Interviewer: The target is a DUF7249 family protein from Peptoniphilus: MKNTTYNGYKNYNTWNIALWISNNYNLYNLAVDFMNNFKGQAPYKKFIEFLELSNSKTPDNVKYIDNKLSYRELNSFMRDLI

The starting antibody Fv, numbered sequentially along each chain, is: VH: QVQLVQSGAEVKKPGSSVKVSCKASGYTFTSYFINWVRQAPGQGLEWMGRVYPYNGETDYAEKFKKRVTITADKSTSTAYMELSSLRSEDTAVYYCARSRKGFYYLDYWGQGTLVTVSS VL: EIVLTQSPDFQSVTPKEKVTITCSANSAVIFMYWYQQKPDQSPKLWVHGTSNLASGVPSRFSGSGSGTDFTLTINSLEAEDAATYYCHHFDNYRQTFGGGTKVEIK

In silico complex, binder last:
């Protein structure tokens, strides 16, 4: 993404998920706990499934599972939590 | 370990420019924004702007937009802040500070660079 | 443009007593951030996302608030807590600090 990022992310939707996971008290602490025990390559979808949020949205109406998301960036975001 | 090491103190005359460097180490330089924050003597913190080293994208505070240029050199992992048309009220400690994309807080800070503007 | 107003500007507090620092925004914000700065040192991240303590921050600190009103609390002041505390907000790419609150040991 040479000239069109949203705060360093591919798009608004990917950024919005990172925003809520990094700043919401419950989501943040659950994500950190999850990553401290996770032993795989692709944590983001597993984290969303663990919380049973696969059919849910952020408070800004962004779906946690959507083909427009950059899962590569969200996996990197999750790994950098610890 | 993450480090941000800044260039040394400078004394400048009114009307001149200053360019402060911030060399990053201990992390992937292109994955984090570099922010510039200044602090006049005895005063609070004032955000000036940021650069995303991955692609050179910048955002500036309105107050500084016409006088500040923030850049990053990926090959040396170094960010720069240049402030032009200096005045005595620009006397301050200038900090660089890192924020990762998606996280907006400034988790690691440089040691600060005192810029003194005097006639 | 968001303006953050901290109160008080200065507190001198007896050890072990509670310290409350407030940060008021001129319009509603979702998250607030806090930094601690000791004399002649760079600021340090202290609280992010309103209530998440940064790594190494003692549990006697807490952050809270919503809308326009946010607080940083020290429930029992220790000598090493003497510092200036700044609140911080961002909206996409713009970032604003409060004016700071200096806390001293009485």
């Amino acid at each position: 993404m040479k000239n069109t990022t949203y705060n360093g992310y591919k798009n608004y939707n990917t950024w919005n998920i990172a925003l809520w996971i990094s700043n919401n008290y419950n989501l943040y602490n659950l994500a950190v706990d999850f990553m401290n025990n996770f032993k795989g390559q692709a944590p983001y979808k597993k984290f969303i499934e663990f919380l049973e949020l696969s059919n849910s949205k952020t408070p800004d109406n962004v779906k946690y599972i959507d083909n427009k998301l950059s899962y590569r960036e969200l996996n990197s975001f999750m790994r950098d939590l610890i | 370990q993450v480090q941000l090491v800044q260039s040394g103190a400078e004394v400048k005359k009114p009307g001149s420019s200053v360019k402060v460097s911030c060399k990053a180490s201990g992390y992937t330089f292109t994955s984090y924004f570099i922010n510039w924050v200044r602090q006049a003597p005895g005063q609070g913190l004032e955000w000036m702007g940021r650069v995303y080293p991955y692609n050179g994208e910048t955002d500036y505070a309105e107050k500084f937009k016409k006088r500040v240029t923030i850049t990053a050199d990926k090959s040396t992992s170094t960010a720069y802040m240049e402030l032009s048309s200096l005045r005595s009220e620009d006397t301050a400690v200038y900090y660089c500070a890192r924020s990762r994309k998606g996280f907006y807080y400034l988790d690691y800070w440089g040691q600060g660079t005192l810029v003194t503007v005097s006639s | 443009e968001i303006v953050l107003t901290q109160s008080p500007d200065f507190q001198s507090v007896t050890p072990k007593e509670k310290v409350t620092i407030t940060c008021s925004a001129n319009s509603a914000v979702i998250f607030m951030y806090w930094y601690q700065q000791k004399p002649d040192q760079s600021p340090k991240l202290w609280v992010h996302g309103t209530s998440n303590l940064a790594s190494g921050v003692p549990s006697r600190f807490s952050g809270s608030g919503s809308g326009t009103d946010f607080t940083l609390t020290i429930n029992s002041l220790e000598a090493e807590d003497a510092a200036t505390y700044y609140c911080h907000h961002f909206d996409n790419y713009r970032q604003t600090f409060g004016g700071g609150t200096k806390v001293e040991i009485k």

Designer: All structures and outcomes here come from a prediction model, and real binding may differ.

Interviewer: We begin with light Ile30Thr, in CDR-L1. What happens?

Designer: It is predicted to bind about as well as the starting design, which remains the template. Isoleucine rests against the target's Trp20, and so does threonine. Both branch close to the backbone, which may be why the smaller, more polar residue can stand in.

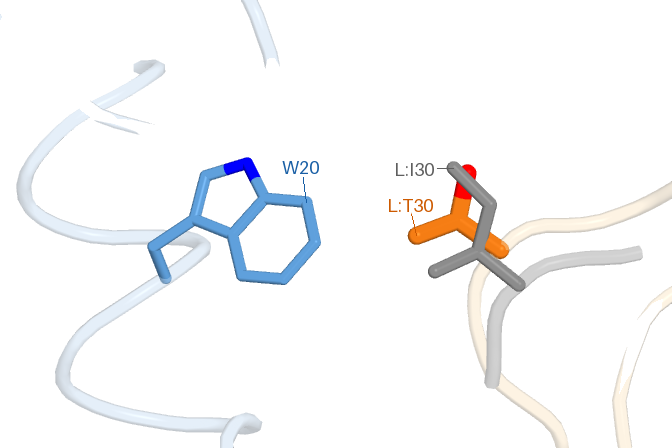
Light Ile30Thr beside target Trp20, with the old side chain gray, the new one orange and target residues blue. Only one of the repeated predictions is pictured each time, with dashes for its possible hydrogen bonds; a bond that most other predictions lack is treated as absent in the text.

Interviewer: What about light Phe31Leu/Tyr33Ser, in the same loop?

Designer: That is a far poorer predicted binder, and we drop it. In the template, light Phe31 lies against target Leu19, Trp20 and Asn23, while light Tyr33 touches Asn23 and hydrogen-bonds to it. The variant cannot be placed reliably, so its contacts are unknown. Losing both rings probably removes much of the surface that fits this patch, but I can't divide the effect between them.

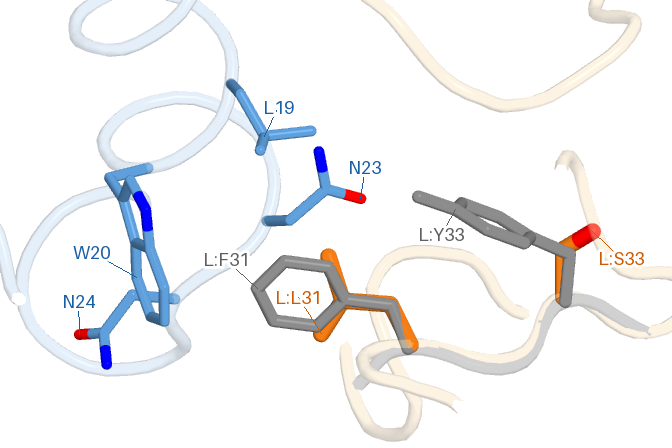
Light Phe31Leu/Tyr33Ser laid onto the earlier design's pose, with target Leu19, Trp20, Asn23 and Asn24.

Interviewer: And light Tyr93Leu, in CDR-L3?

Designer: Predicted binding is essentially unchanged, so the template stays. Either side chain only grazes target Asn7, suggesting that this position contributes little. Elsewhere, heavy Tyr32 gains a hydrogen bond to target Asp80, and heavy Tyr104 no longer rests against Asn7.

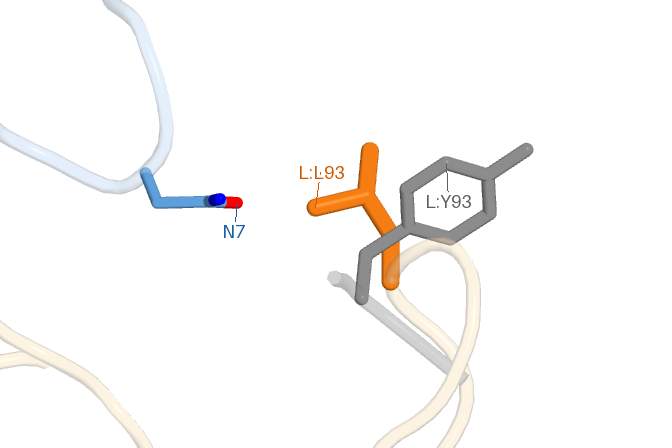
Light Tyr93Leu near target Asn7.

Interviewer: How does heavy Arg100Lys, in CDR-H3, fare?

Designer: It is neither a better nor a poorer predicted binder, and isn't kept. Arginine lies against target Asp80 and hydrogen-bonds to its backbone. Lysine stays against that residue but forms a salt bridge instead, while light Phe31 picks up target Asn24. Either long, positive side chain seems to suit this acidic spot.

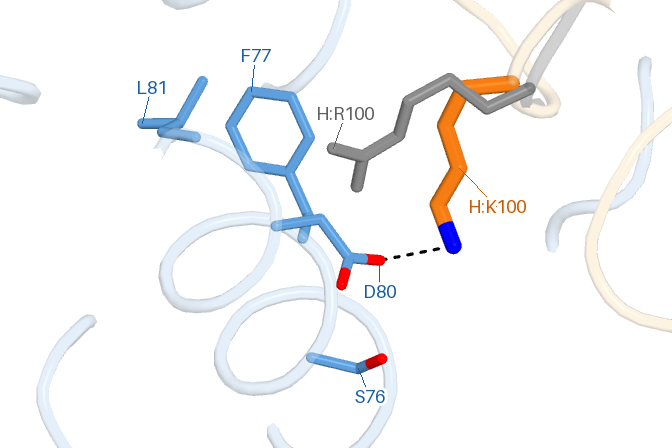
Heavy Arg100Lys with target Ser76, Phe77, Asp80 and Leu81.

Interviewer: What does heavy Tyr104Phe do, further along that loop?

Designer: The variant is predicted to bind much like the template, which we retain. Tyrosine hydrogen-bonds to target Asn7 and Trp15 and nestles against them and Leu19. Phenylalanine keeps the ring contacts but, lacking the hydroxyl, loses the bonds. They apparently add little, perhaps because polar groups give up bonds to water to make them.

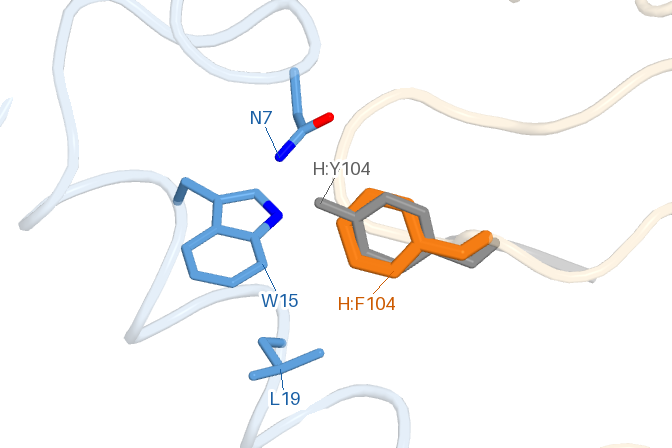
Heavy Tyr104Phe with target Asn7, Trp15 and Leu19.

Interviewer: And heavy Tyr104Leu?

Designer: Again predicted binding holds level, and the template stands. Leucine only brushes target Asn7, giving up tyrosine's hydrogen bonds and its contacts with Trp15 and Leu19. So the ring itself appears dispensable.

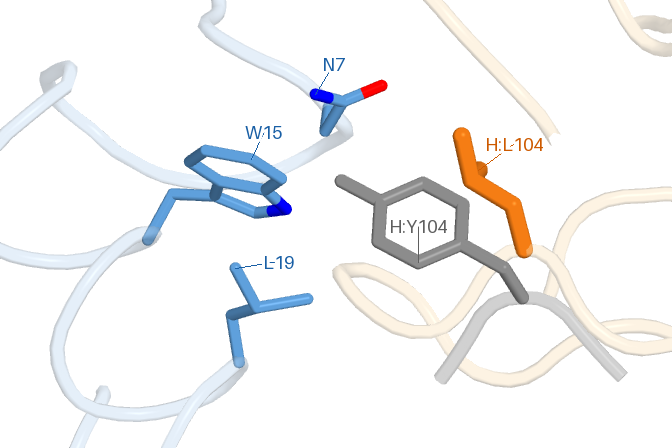
Heavy Tyr104Leu with target Asn7, Trp15 and Leu19.

Interviewer: What comes of heavy Phe33Leu, in CDR-H1?

Designer: It is a comparable predicted binder and isn't carried forward. Phenylalanine sits against target Asn7 and Gly8, whereas leucine makes no lasting contact, and the binding pose moves. Heavy Arg50 and Glu57 lose their hydrogen bonds to target Asn7 and Thr5, and heavy Tyr52 leaves Gly8. In exchange, the backbone of heavy Gly102 bonds to target Trp15, and heavy Phe103 reaches Tyr9 and Leu19. The new contacts may offset the lost ones.

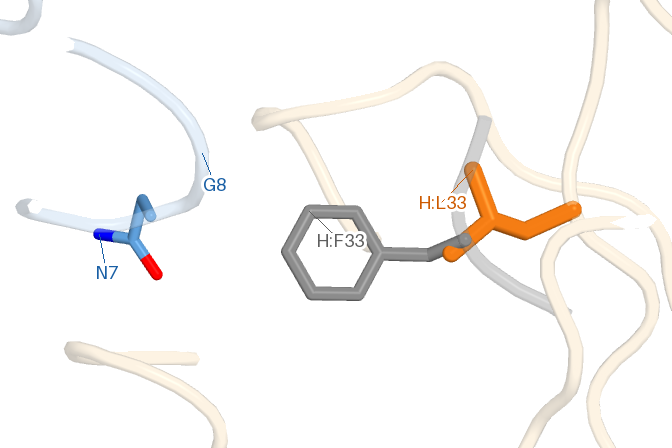
Heavy Phe33Leu with target Asn7 and Gly8.

Interviewer: Back in CDR-H3, what about heavy Tyr104Ala?

Designer: This is predicted to bind about equally well, so we keep the template. Alanine holds none of tyrosine's contacts with target Asn7, Trp15 and Leu19, although light Phe31 gains Asn24. A side chain can evidently look busy at an interface while adding little to predicted binding.

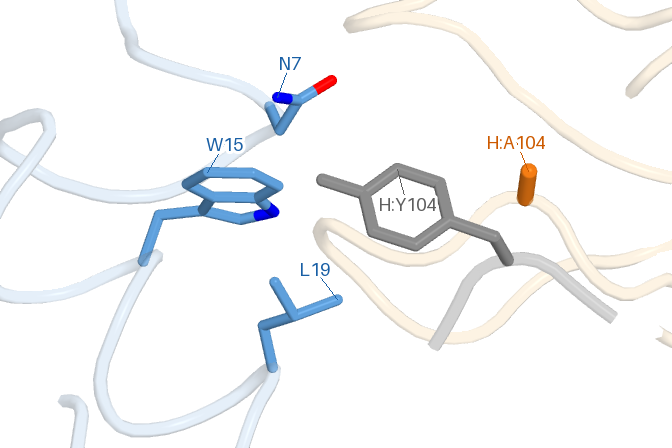
Heavy Tyr104Ala with target Asn7, Trp15 and Leu19.

Interviewer: How does heavy Tyr32Lys/light Ile30Thr turn out, with a mutation in each chain's CDR1?

Designer: The pair is predicted to bind better and becomes the template. Heavy Tyr32 only skims target Asp80, while the positive lysine forms a salt bridge with it. Light Thr30 keeps the contact with target Trp20, and light Phe31 adds Asn24. Since Ile30Thr alone made no clear difference, I suspect the heavy mutation matters more, though it isn't tested by itself.

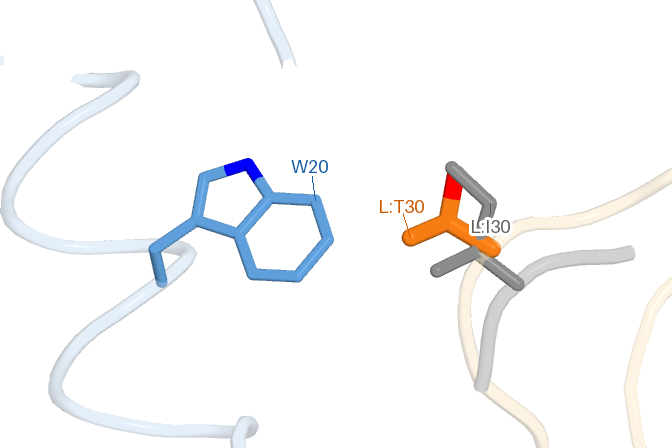
Light Ile30Thr beside target Trp20.

Interviewer: On that template, what about light Tyr33Lys/Asn92Asp, in CDR-L1 and CDR-L3?

Designer: This variant is a poorer predicted binder and is set aside. Lysine loses both the hydrogen bond and the close fit that tyrosine has with target Asn23. Aspartate preserves asparagine's hydrogen bond to target Tyr6, and heavy Arg100 loses a salt bridge it makes with Asp80 in the template. A flexible lysine may be a poor substitute for the ring, but aspartate's added charge could also contribute.

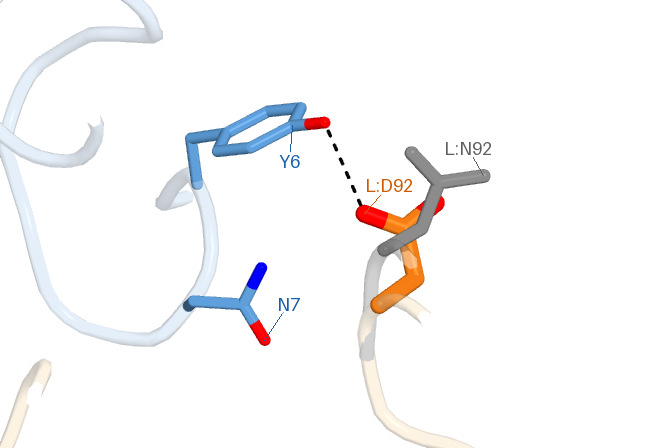
Light Asn92Asp with target Tyr6 and Asn7.

Interviewer: And heavy Lys32Ser, in CDR-H1?

Designer: Serine is predicted to bind better, and we adopt it. It gives up lysine's salt bridge to target Asp80 and has no stable contact of its own. Heavy Arg100 loses its salt bridge too. Meanwhile heavy Phe103 settles against Asp80, and the backbone of light Gly49 hydrogen-bonds to target Asn23. So lysine's bridge may not explain the earlier gain. Going from tyrosine to lysine to serine, less bulk may let neighboring loops sit more comfortably.

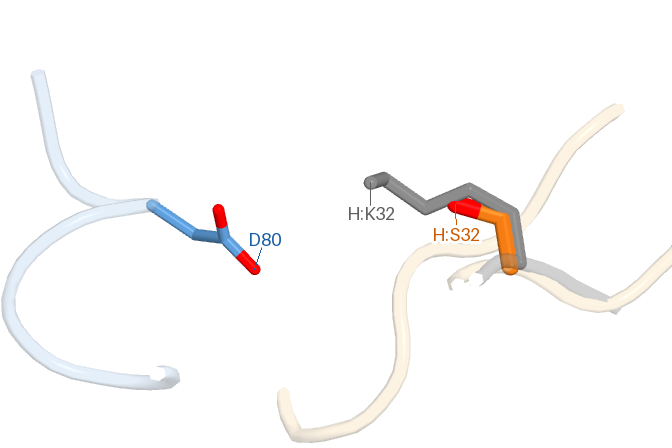
Heavy Lys32Ser near target Asp80.

Interviewer: What happens with light Gly49Arg, in CDR-L2?

Designer: It is predicted to bind worse, so glycine stays. In place of glycine's backbone bond to target Asn23, arginine bonds to the backbone of Ser22 and lies against Ser22, Asn23 and Tyr28. Heavy Tyr52 and light Asn92 also gain hydrogen bonds, to target Gly8 and Asn7 respectively. However, light Thr30 loses target Trp20, and light Phe31 loses Leu19 and Trp20. The large side chain probably pushes CDR-L1 off a hydrophobic patch worth more than the new contacts.

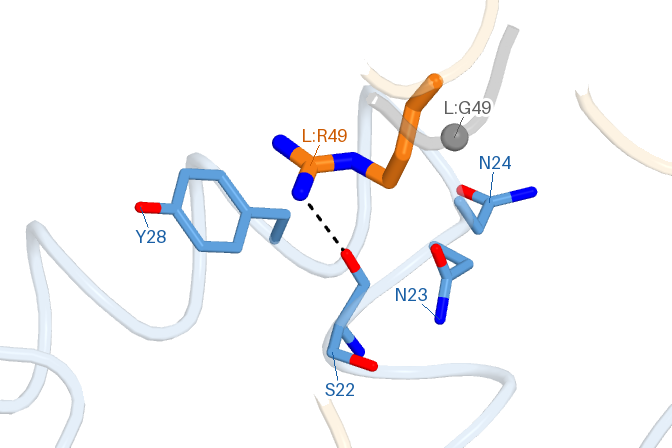
Light Gly49Arg with target Ser22, Asn23, Asn24 and Tyr28.

Interviewer: How about heavy Glu57Gln/Phe103Tyr, in CDR-H2 and CDR-H3?

Designer: Together they make a poorer predicted binder, and neither is kept. Glutamine preserves glutamate's hydrogen bonds to target Thr5, including its backbone. Tyrosine keeps phenylalanine's contacts with target Ser22, Phe77 and Leu81 but loses Asp80. Elsewhere, heavy Phe33 gains target Gly8, and light Asn92 bonds to Tyr6. The hydroxyl may fit badly in this largely nonpolar site, or the neutral glutamine may bond more weakly. This round can't separate them.

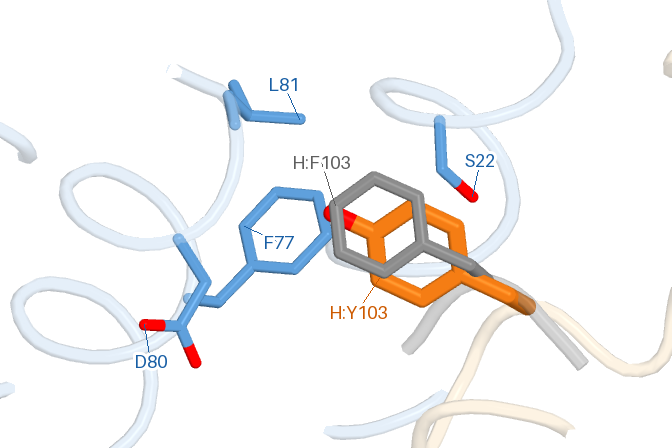
Heavy Phe103Tyr with target Ser22, Phe77, Asp80 and Leu81.

Interviewer: And heavy Asn55Asp, in CDR-H2?

Designer: That is predicted to bind worse, and the template is unchanged. Both residues make only glancing contact with target Thr5, but nearby heavy Glu57 loses its hydrogen bonds to that threonine. The added negative charge plausibly repels the glutamate out of position.

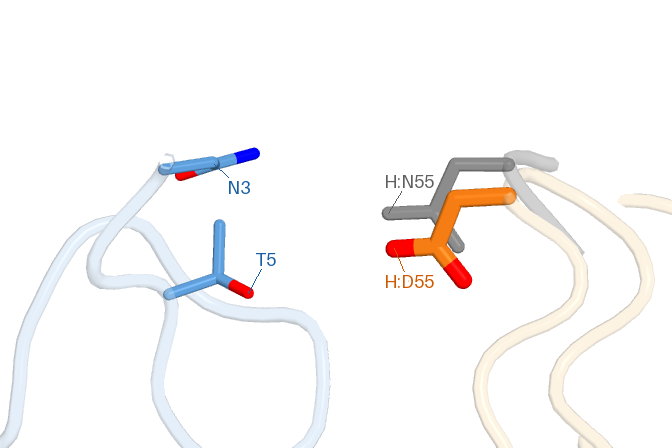
Heavy Asn55Asp with target Asn3 and Thr5.

Interviewer: What does heavy Tyr104Pro do in CDR-H3?

Designer: It gives a better predicted binder and becomes the template. In the preceding template, tyrosine bonds to the backbone of target Asn7 and rests against Asn7 and Trp15. Proline trades these for contact with Leu19, while light Asn92 gains a hydrogen bond to target Tyr6. Phenylalanine, leucine and alanine changed little here, so proline's restricted backbone may help by steadying the loop. Those rounds used an earlier template, however, so the comparison is imperfect.

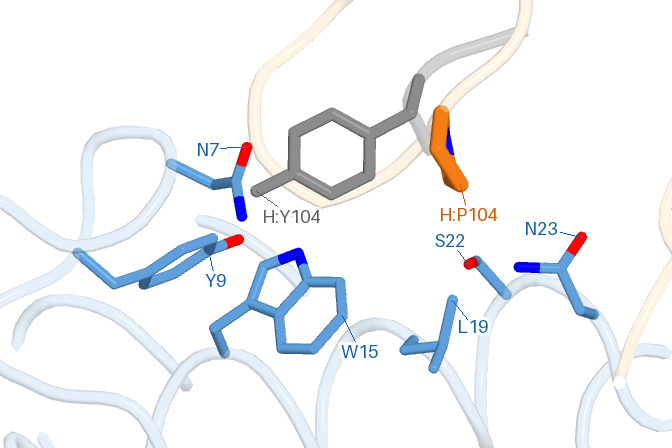
Heavy Tyr104Pro with target Asn7, Tyr9, Trp15, Leu19, Ser22 and Asn23.

Interviewer: Which design comes out best overall?

Designer: The one carrying heavy Tyr32Ser/Tyr104Pro and light Ile30Thr. It is predicted to bind far better than the start, with a confidently modelled interface. Its sequence is: VH: QVQLVQSGAEVKKPGSSVKVSCKASGYTFTSSFINWVRQAPGQGLEWMGRVYPYNGETDYAEKFKKRVTITADKSTSTAYMELSSLRSEDTAVYYCARSRKGFPYLDYWGQGTLVTVSS VL: EIVLTQSPDFQSVTPKEKVTITCSANSAVTFMYWYQQKPDQSPKLWVHGTSNLASGVPSRFSGSGSGTDFTLTINSLEAEDAATYYCHHFDNYRQTFGGGTKVEIK

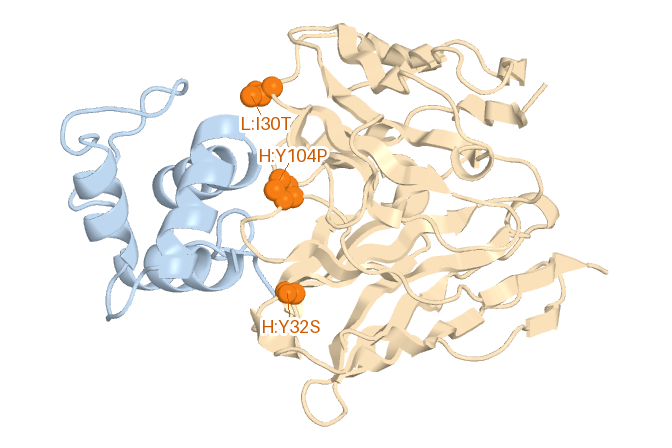
The whole final complex, with the target pale blue, the binder pale orange and side chains that differ from the start as orange spheres.

Interviewer: So what does this target want from a binder?

Designer: The predictions favor aromatic cover around the target's Leu19, Trp20 and Asn23, supplied by light Phe31 and Tyr33, with isoleucine or threonine at light 30. They favor glycine over arginine at light 49, apparently leaving room for that fit.

In CDR-H3, they favor keeping heavy Phe103 against target Phe77 and Leu81, with arginine or lysine at heavy 100 beside Asp80. Heavy Lys101 pairs with target Glu73, though it is never varied. Proline does best at heavy 104, as does a small serine at heavy 32.

The target's N-terminal loop takes hydrogen bonds from heavy Arg50, Glu57 and Asp59 and light Asn92, and the predictions argue against adding negative charge at heavy 55 beside them. They also discourage stripping the CDR-L1 rings, or adding bulk that gains contacts at the cost of covering target Leu19 and Trp20.